The site on this DUF5615 family PIN-like protein posed a mixed chemical problem: a binder had to cover exposed hydrophobic side chains while accommodating both a cluster of arginines and several acidic residues. The starting design was a helical minibinder of 94 residues. All structures and binding effects described here came from computation rather than measurement.

Target sequence: MKPPLLVNENFPAPALKRLRAAGFDVVAVTENMPGASDRVVLERARELGRWLVTFDRDYGELVFLHELQPPPAIVFIRQAPVPPDAPAEWLTSLLSDPALQAGYFITLGSKTIRRRALPQVA

Starting binder sequence: HLTRKEIYLNRFLGYLKDEYEEIVEDFKISDKFDIKSLEYVIKAVKKAKKFIRLIFELRGELLTEEQKKTLREYMKKLKEMEKILEEKVKEKKQ

The two are predicted to dock like this:
Amino acid sequence: MKPPLLVNENFPAPALKRLRAAGFDVVAVTENMPGASDRVVLERARELGRWLVTFDRDYGELVFLHELQPPPAIVFIRQAPVPPDAPAEWLTSLLSDPALQAGYFITLGSKTIRRRALPQVA
Amino acid sequence: HLTRKEIYLNRFLGYLKDEYEEIVEDFKISDKFDIKSLEYVIKAVKKAKKFIRLIFELRGELLTEEQKKTLREYMKKLKEMEKILEEKVKEKKQ
């Protein structure tokens, strides 16, 4: 699947280029919202209906403890982006899984993929 | 008969457990890590510790005694791993 994505500020430029070359529709915080807070980034991903991609661990706190309304999905990449374009391959592989669904906080680790249901909007 | 806050707390506890298990796996192989990888795990440890403190501060009244025990055990182990990881970084920065 190729859901529309929003990538957070620390997403490497080489990976962004590879994702776009592979045909993903990607909005980048670095290009559109530089310096935006995590709350603003989360809200914008929700407003745009985009899957949020981040290396930042704080988004779980925002959606589960602070109960902010989530985007369709959050992909937390739990790996250092080395080489810098590797996240494009990781995301392409993850999103190629036909069983993958919206509605989850997805932790994408080096050997594991973990999912926790996002809060539902009332 | 869980409330909305209890359901979301349980989901965040699951998220924290996932992070804790990833940290433990990284720690087991940390002798093979370069400085950048060690610093990444240290950041994960510090954040997990912060999450535990926030759970007690913001949702402490909702925690069962079993959940409190688990979180205290995580905190103890996270502190131990943090010390060891920081020593490894110091040794490599000679």
């Amino acid at each position: 699947m190729k859901p529309p994505l929003l990538v957070n500020e620390n997403f490497p430029a080489p990976a962004l280029k590879r994702l776009r070359a592979a045909g993903f529709d990607v909005v980048a915080v670095t290009e559109n919202m530089p310096g935006a807070s995590d709350r603003v980034v989360l809200e914008r991903a929700r407003e745009l209906g985009r899957w949020l991609v981040t290396f930042d661990r704080d988004y779980g706190e925002l959606v589960f403890l602070h109960e902010l309304q989530p985007p369709p999905a959050i992909v937390f990449i739990r790996q250092a982006p080395v080489p810098p374009d590797a996240p494009a391959e990781w995301l392409t592989s993850l999103l190629s899984d036909p069983a993958l669904q919206a509605g989850y906080f997805i932790t994408l680790g080096s050997k594991t993929i973990r999912r926790r249901a996002l809060p539902q909007v009332a | 008969h869980l409330t909305r806050k209890e359901i979301y707390l349980n989901r965040f506890l699951g998220y924290l457990k996932d992070e804790y298990e990833e940290i433990v796996e990284d720690f087991k192989i940390s002798d093979k890590f370069d400085i950048k990888s060690l610093e990444y795990v240290i950041k994960a440890v510090k954040k997990a510790k912060k999450f535990i403190r926030l759970i007690f501060e913001l949702r402490g009244e909702l925690l069962t005694e079993e959940q409190k025990k688990t979180l205290r055990e995580y905190m103890k182990k996270l502190k131990e791993m943090e010390k060891i990881l920081e020593e490894k970084v110091k040794e490599k920065k000679q």

Each mutant was made from, and compared with, the best design at that point, termed the parent sequence. Mutations were always in the binder, and the residues they contacted belonged to the target.

## Mutant 1

Isoleucine was placed at Arg59, which had formed a salt bridge from helix 2 to target Glu67 and a hydrogen bond to the Leu65 backbone. Model output indicated severely impaired binding, and the mutation was discarded. No reliable complex emerged, plausibly because isoleucine could supply neither polar interaction.

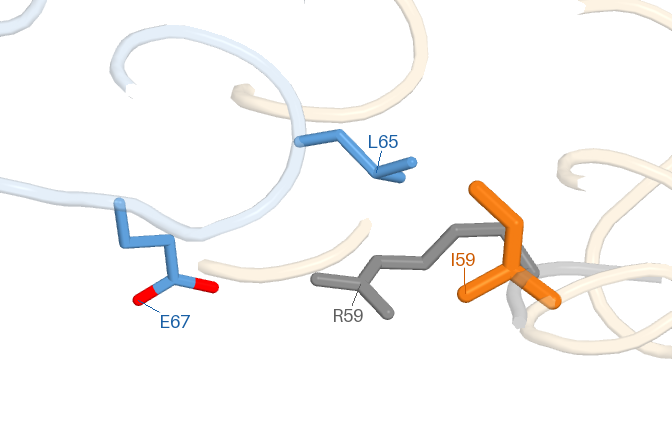
Isoleucine in place of Arg59 near target Leu65 and Glu67, with the old side chain gray, the new one orange and target residues blue. Only one of the repeated predictions is pictured each time, with dashes for its possible hydrogen bonds; a bond that most other predictions lack is treated as absent in the text.

## Mutant 2

This mutant carried serine in place of Asp34, a loop residue without persistent target contacts. According to the structural model, binding was essentially unaffected. Serine also stayed clear of the target, and the parent sequence was retained.

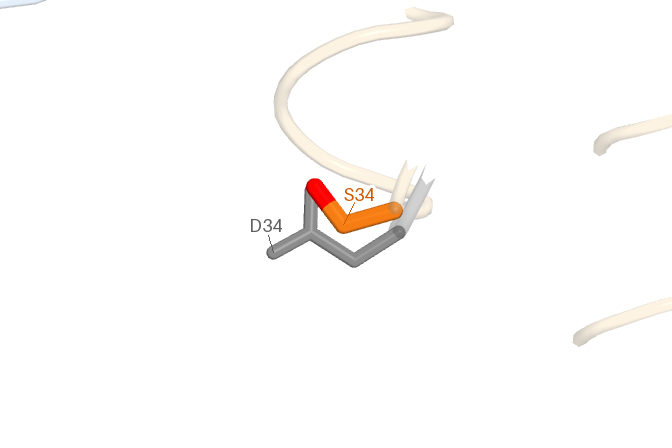
Serine in place of Asp34, with no target residue near enough to draw.

## Mutant 3

Glycine was introduced in place of Arg11, which had rested against target Phe64 and Ala117 and hydrogen-bonded to the backbone of Ala117 and Leu118. The predicted result was improved binding, and this became the parent sequence. Glycine only grazed Phe64, but binder Tyr15 now packed there, and binder Glu22 and Phe51 also gained packing. Removing a bulky side chain may have let helix 1 settle more favorably.

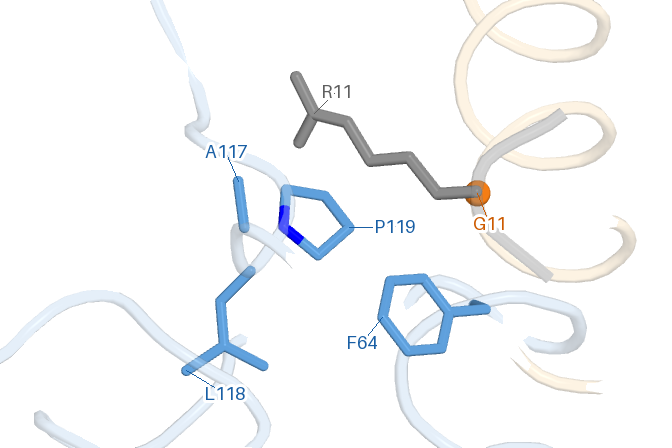
Glycine in place of Arg11 near target Phe64, Ala117 and Leu118.

## Mutant 4

Glutamate, tyrosine and arginine stood in place of Tyr8, Phe12 and Glu22, respectively. The two original aromatics had covered the surface around target Phe64, while Glu22 had contacted Arg78, Thr112 and Arg114. Model output showed sharply impaired binding, and the set was dropped. No credible pose was found; lost packing and charge repulsion were both possible causes.

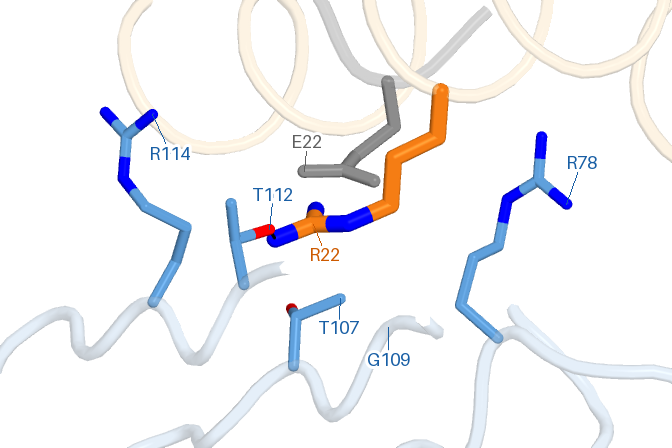
Arginine in place of Glu22 near target Arg78, Thr112 and Arg114.

## Mutant 5

The mutations were tyrosine in place of Arg4, alanine in place of Tyr8 and arginine in place of Tyr40. Arg4 had paired with target Glu67, Tyr8 had packed against Phe64, Glu67 and Pro119, and Tyr40 had engaged Arg57 and Gln79. According to the structural model, binding decreased, so none was kept. Tyr4 lay along Glu67 and Pro119 to Val121, but Ala8 and Arg40 scarcely reached the target, suggesting that the new packing did not offset the losses.

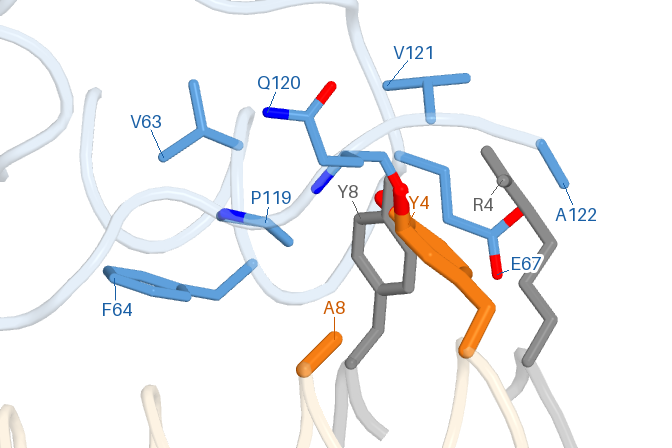
Tyrosine in place of Arg4 and alanine in place of Tyr8 near target Phe64, Glu67 and Pro119.

## Mutant 6

Valine was tested in place of Arg59, the partner of target Leu65 and Glu67. The prediction was that binding deteriorated, and arginine stayed. Valine made only glancing contact with Leu65, again pointing to the value of a long polar side chain. The contacts did not explain why it fared less poorly than isoleucine.

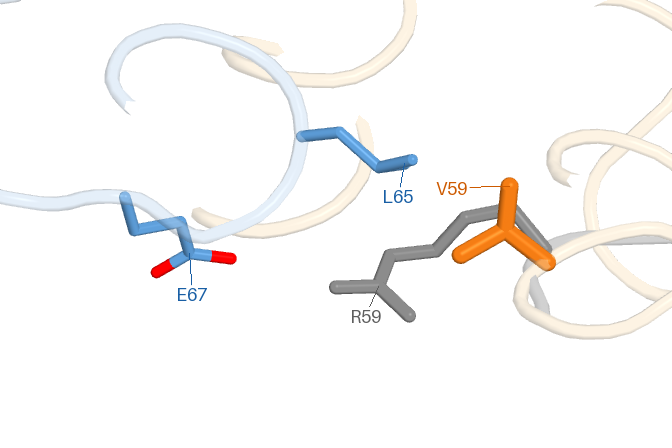
Valine in place of Arg59 near target Leu65 and Glu67.

## Mutant 7

Helix 1 received isoleucine, histidine, tyrosine and phenylalanine in place of Arg4, Tyr15, Asp18 and Glu19, respectively. Tyr15 had packed against target Gly60, Phe64 and Phe105; the others had formed salt bridges with Glu67 and four arginines. Model output indicated greatly impaired binding, and the set was rejected. No dependable complex was obtained, perhaps because so many charge pairs vanished together.

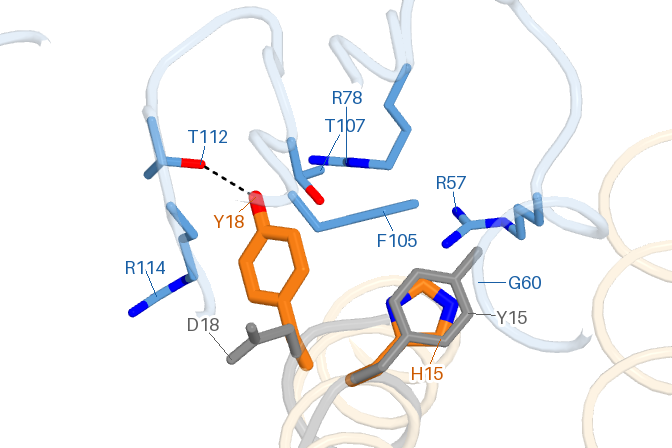
Histidine in place of Tyr15 and tyrosine in place of Asp18 near target Arg57, Phe105 and Arg114.

## Mutant 8

Histidine in place of Tyr15 was next examined alone. Besides its packing, the tyrosine had hydrogen-bonded to the backbone of target Arg57. According to the structural model, binding increased, giving a new parent sequence. Histidine lost that bond but still packed against Gly60, Phe64 and Phe105. The smaller ring may have fitted better, although the contacts did not establish why. This mutation was therefore unlikely to have caused the preceding mutant's decline.

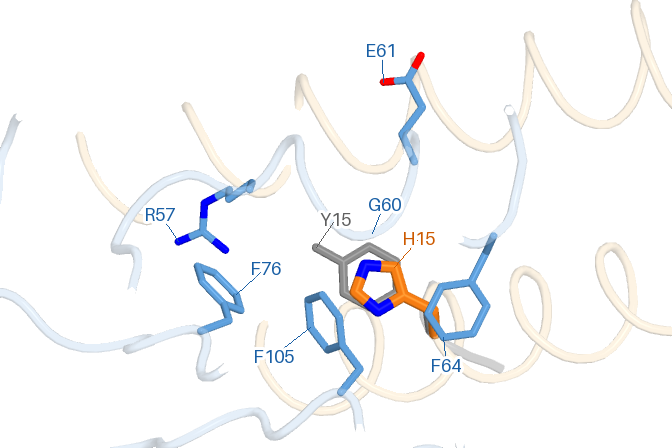
Histidine in place of Tyr15 near target Gly60, Phe64 and Phe105.

## Mutant 9

Tryptophan was put in place of Ile23, which had only brushed target Arg78. Predicted binding deteriorated markedly, and isoleucine was retained. The indole packed against Arg57 and Arg78, but binder Glu19 lost its salt bridge to Arg78, suggesting that the added bulk disturbed a more valuable interaction.

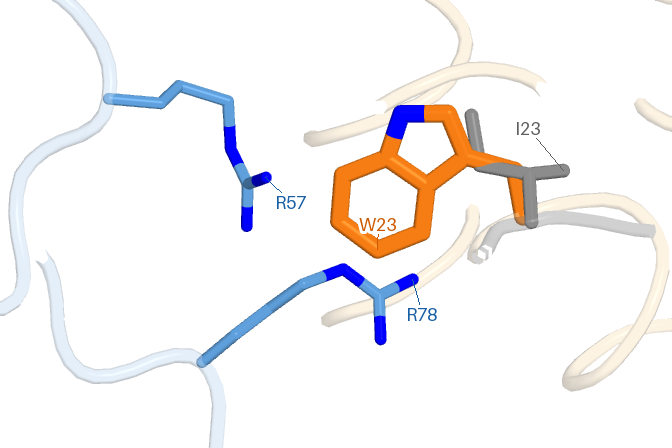
Tryptophan in place of Ile23 near target Arg57 and Arg78.

## Mutant 10

This mutant carried only arginine in place of Glu22, which had packed against target Arg78 and Arg114, forming a salt bridge with the latter and a hydrogen bond with Thr112. Model output showed strongly impaired binding, and the mutation was discarded. Arg22 still bonded to Thr112 but brought positive charge close to both arginines, making repulsion the likely cause.

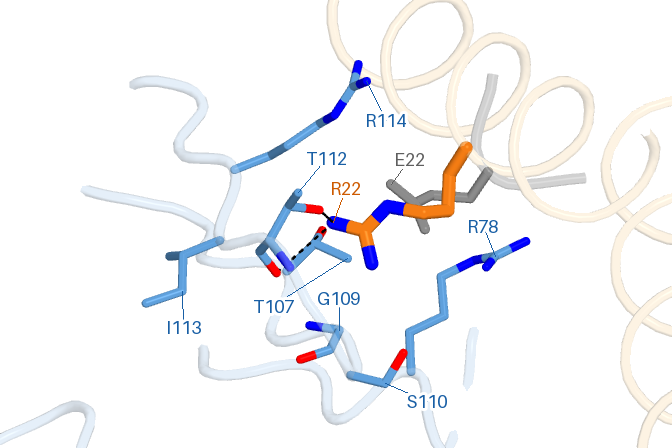
Arginine in place of Glu22 near target Arg78, Thr112 and Arg114.

## Mutant 11

Leucine was then tried in place of Glu22, beside the same target arginines. According to the structural model, binding was about the same, and the parent sequence stood. Leucine packed against Arg78, Thr107 and Arg114, while binder Glu25 picked up a salt bridge to Arg114. Together these apparently compensated for the lost charge pair.

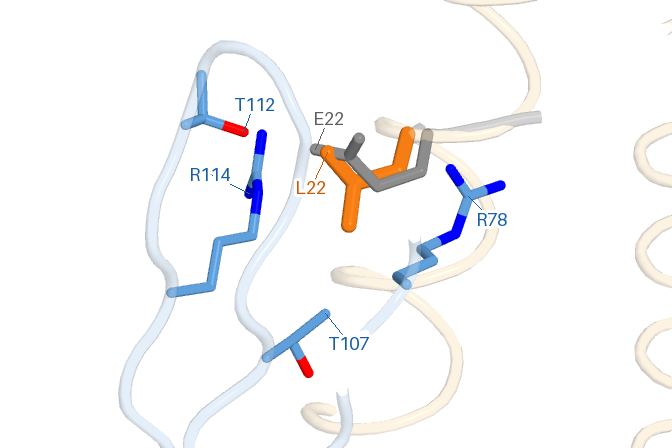
Leucine in place of Glu22 near target Arg78, Thr107 and Arg114.

## Mutant 12

Lysine, methionine, lysine and glutamine were installed in place of Arg4, Lys5, Glu22 and Arg59, respectively. Glu22 had paired with target Arg114, and the other three with Glu67. The predicted result was a steep deterioration in binding, and none was kept. No trustworthy pose remained. Fewer cations around Glu67 and a new one among the arginines could each have contributed.

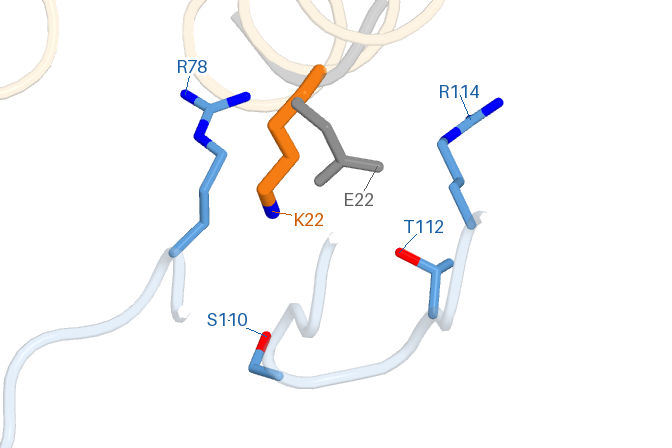
Lysine in place of Glu22 near target Arg78 and Arg114.

## Mutant 13

Leucine in place of Glu22 was combined with threonine in place of Lys47 and valine in place of Ile52. Glu22 had engaged target Arg78, Thr112 and Arg114, Lys47 had lain against Arg57 and paired with Asp58, and Ile52 had made no lasting contact. Model output indicated improved binding, and all three entered the parent sequence. Leu22 packed as before, Thr47 still touched Arg57, and Val52 stayed off the interface. Since leucine alone had been neutral, the helix 2 mutations probably contributed, perhaps by removing a cation beside Arg57.

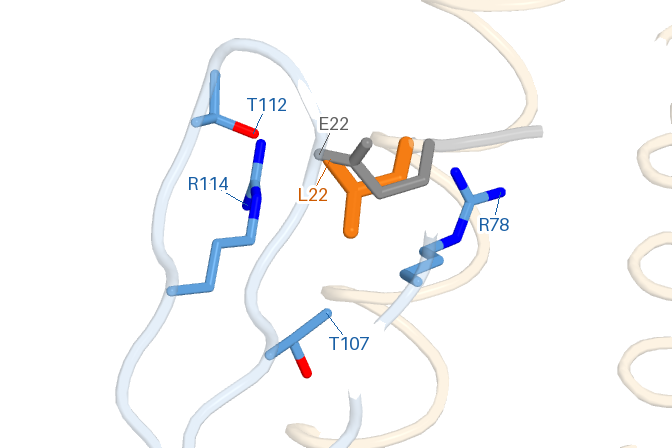
Leucine in place of Glu22 near target Arg78, Thr107 and Arg114.

## Mutant 14

Lysine was introduced in place of Asp18, which had formed salt bridges with target Arg114 and Arg116. According to the structural model, binding decreased drastically, so aspartate stayed. No convincing complex formed, probably because two attractions had become repulsions.

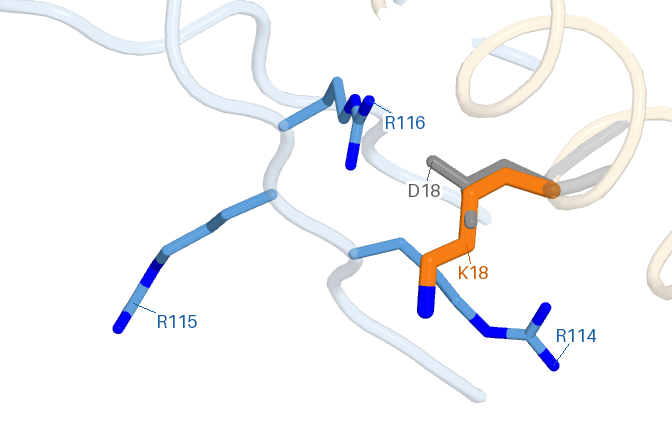
Lysine in place of Asp18 near target Arg114 and Arg116.

## Mutant 15

This mutant had arginine in place of Tyr8, whose ring had contacted target Val63, Phe64, Glu67, Pro119 and Val121. Binding was predicted to deteriorate substantially, and the mutation was dropped. Arginine hydrogen-bonded to the Val63 backbone and kept contact with Glu67 and Pro119, but no longer covered Phe64 or Val121. This largely nonpolar patch appeared to need the ring.

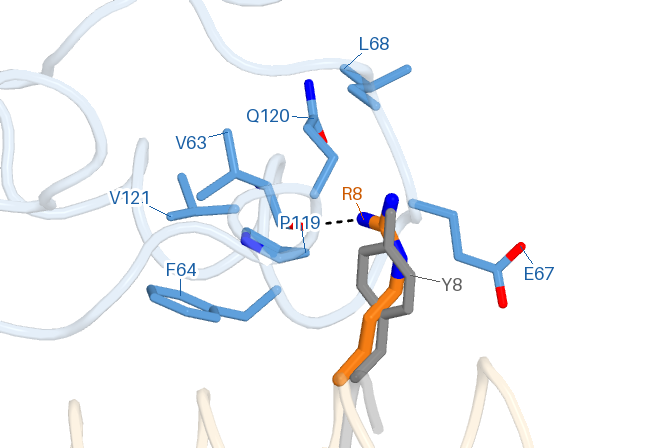
Arginine in place of Tyr8 near target Val63, Phe64, Glu67 and Pro119.

## Mutant 16

Tryptophan, lysine, asparagine and lysine stood in place of Phe51, Leu58, Arg72 and Glu86, respectively. Phe51 had skimmed target Arg57 and Glu61, Leu58 had packed against Leu65, and the two helix 3 residues had lacked stable contacts. Model output showed improved binding, and this became the parent sequence. Trp51 packed against Arg57 and hydrogen-bonded to Glu61, Lys58 preserved the Leu65 contact, and the other two remained off the interface. The indole offered a plausible explanation, but no mutation was tested separately.

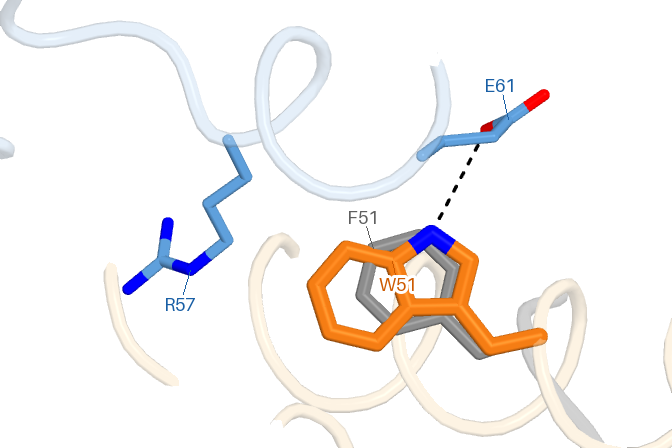
Tryptophan in place of Phe51 near target Arg57 and Glu61.

## Mutant 17

Leucine, glutamate, lysine and arginine were used in place of Glu19, Leu22, Thr47 and Lys50, respectively. Glu19 had paired with target Arg57 and Arg78, Leu22 had touched Arg78 and Arg114, Thr47 had touched Arg57, and Lys50 had bridged Asp58 and Glu61. According to the structural model, binding decreased, and the set was rejected. Glu22 paired with three arginines, Lys47 with Asp58 and Arg50 with Glu61. These apparently did not offset the losses, which included both Glu19 salt bridges and that between binder Asp18 and target Arg114.

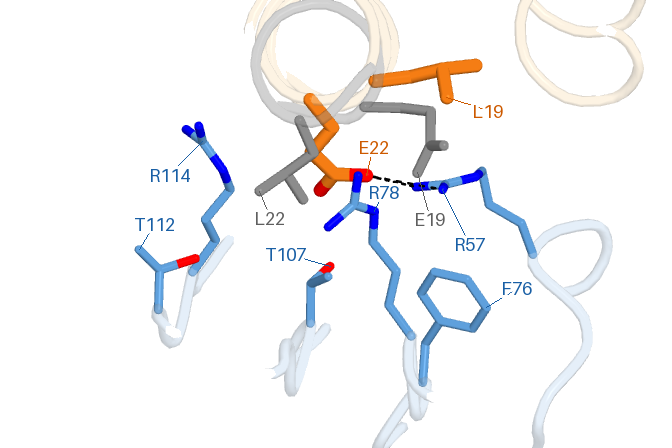
Glutamate in place of Leu22 and leucine in place of Glu19 near target Arg57, Arg78 and Arg114.

## Mutant 18

Arginine, valine, phenylalanine and lysine were introduced in place of Gly14, Leu22, Tyr40 and Arg59, respectively. The glycine backbone had hydrogen-bonded to target Arg116, Leu22 had touched Arg78 and Arg114, Tyr40 had bonded to Arg57, and Arg59 had held Leu65 and Glu67. Predicted binding deteriorated severely, and none was kept. Val22 retained its contacts and Phe40 packed more broadly, but Arg14 crowded the like-charged Arg116 and Lys59 lost the backbone bond to Leu65. Either could have mattered.

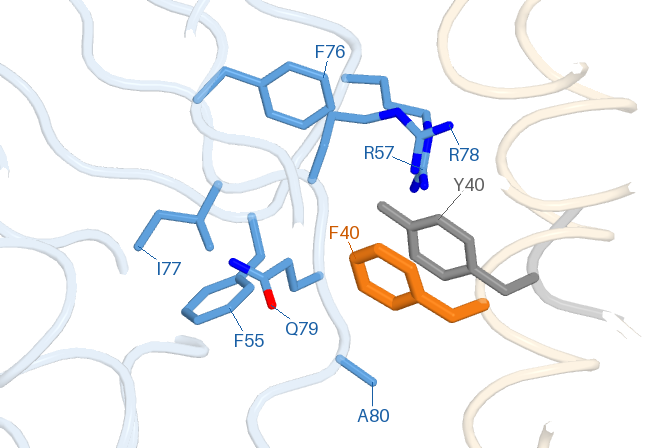
Phenylalanine in place of Tyr40 near target Arg57, Arg78 and Gln79.

## Final design and site preferences

Mutant 16 was the best overall, with a confidently modelled interface and predicted binding far better than the starting design's. It carried Gly11, His15, Leu22, Thr47, Trp51, Val52, Lys58, Asn72 and Lys86.

Final binder sequence: HLTRKEIYLNGFLGHLKDEYELIVEDFKISDKFDIKSLEYVIKAVKTAKKWVRLIFEKRGELLTEEQKKTLNEYMKKLKEMEKILKEKVKEKKQ

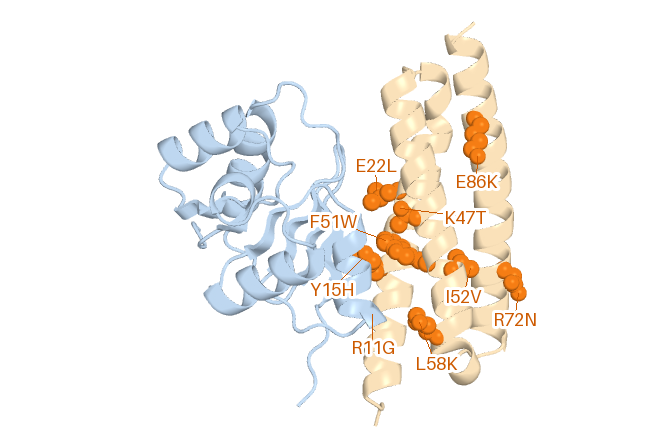
The final complex, with the target pale blue, the binder pale orange and side chains differing from the start as orange spheres.

The predictions favored rings at binder positions 8, 12 and 15 over the surface around target Phe64, with histidine preferred to tyrosine at 15 and glycine to arginine at 11. The best model met the target's arginines with binder Asp18, Glu19, Glu21 and Asp26, while position 22 accepted glutamate or leucine. Binder Tyr40, Thr47 and Trp51 lay against target Arg57. On the acidic side, binder Lys50 paired with target Asp58 and Glu61, and binder Arg4, Lys5 and Arg59 with Glu67.

The predictions disfavored positive charge at binder positions 18 and 22, and possibly 14, as well as tryptophan at 23, loss of the ring at 8, and branched hydrophobic residues at 59.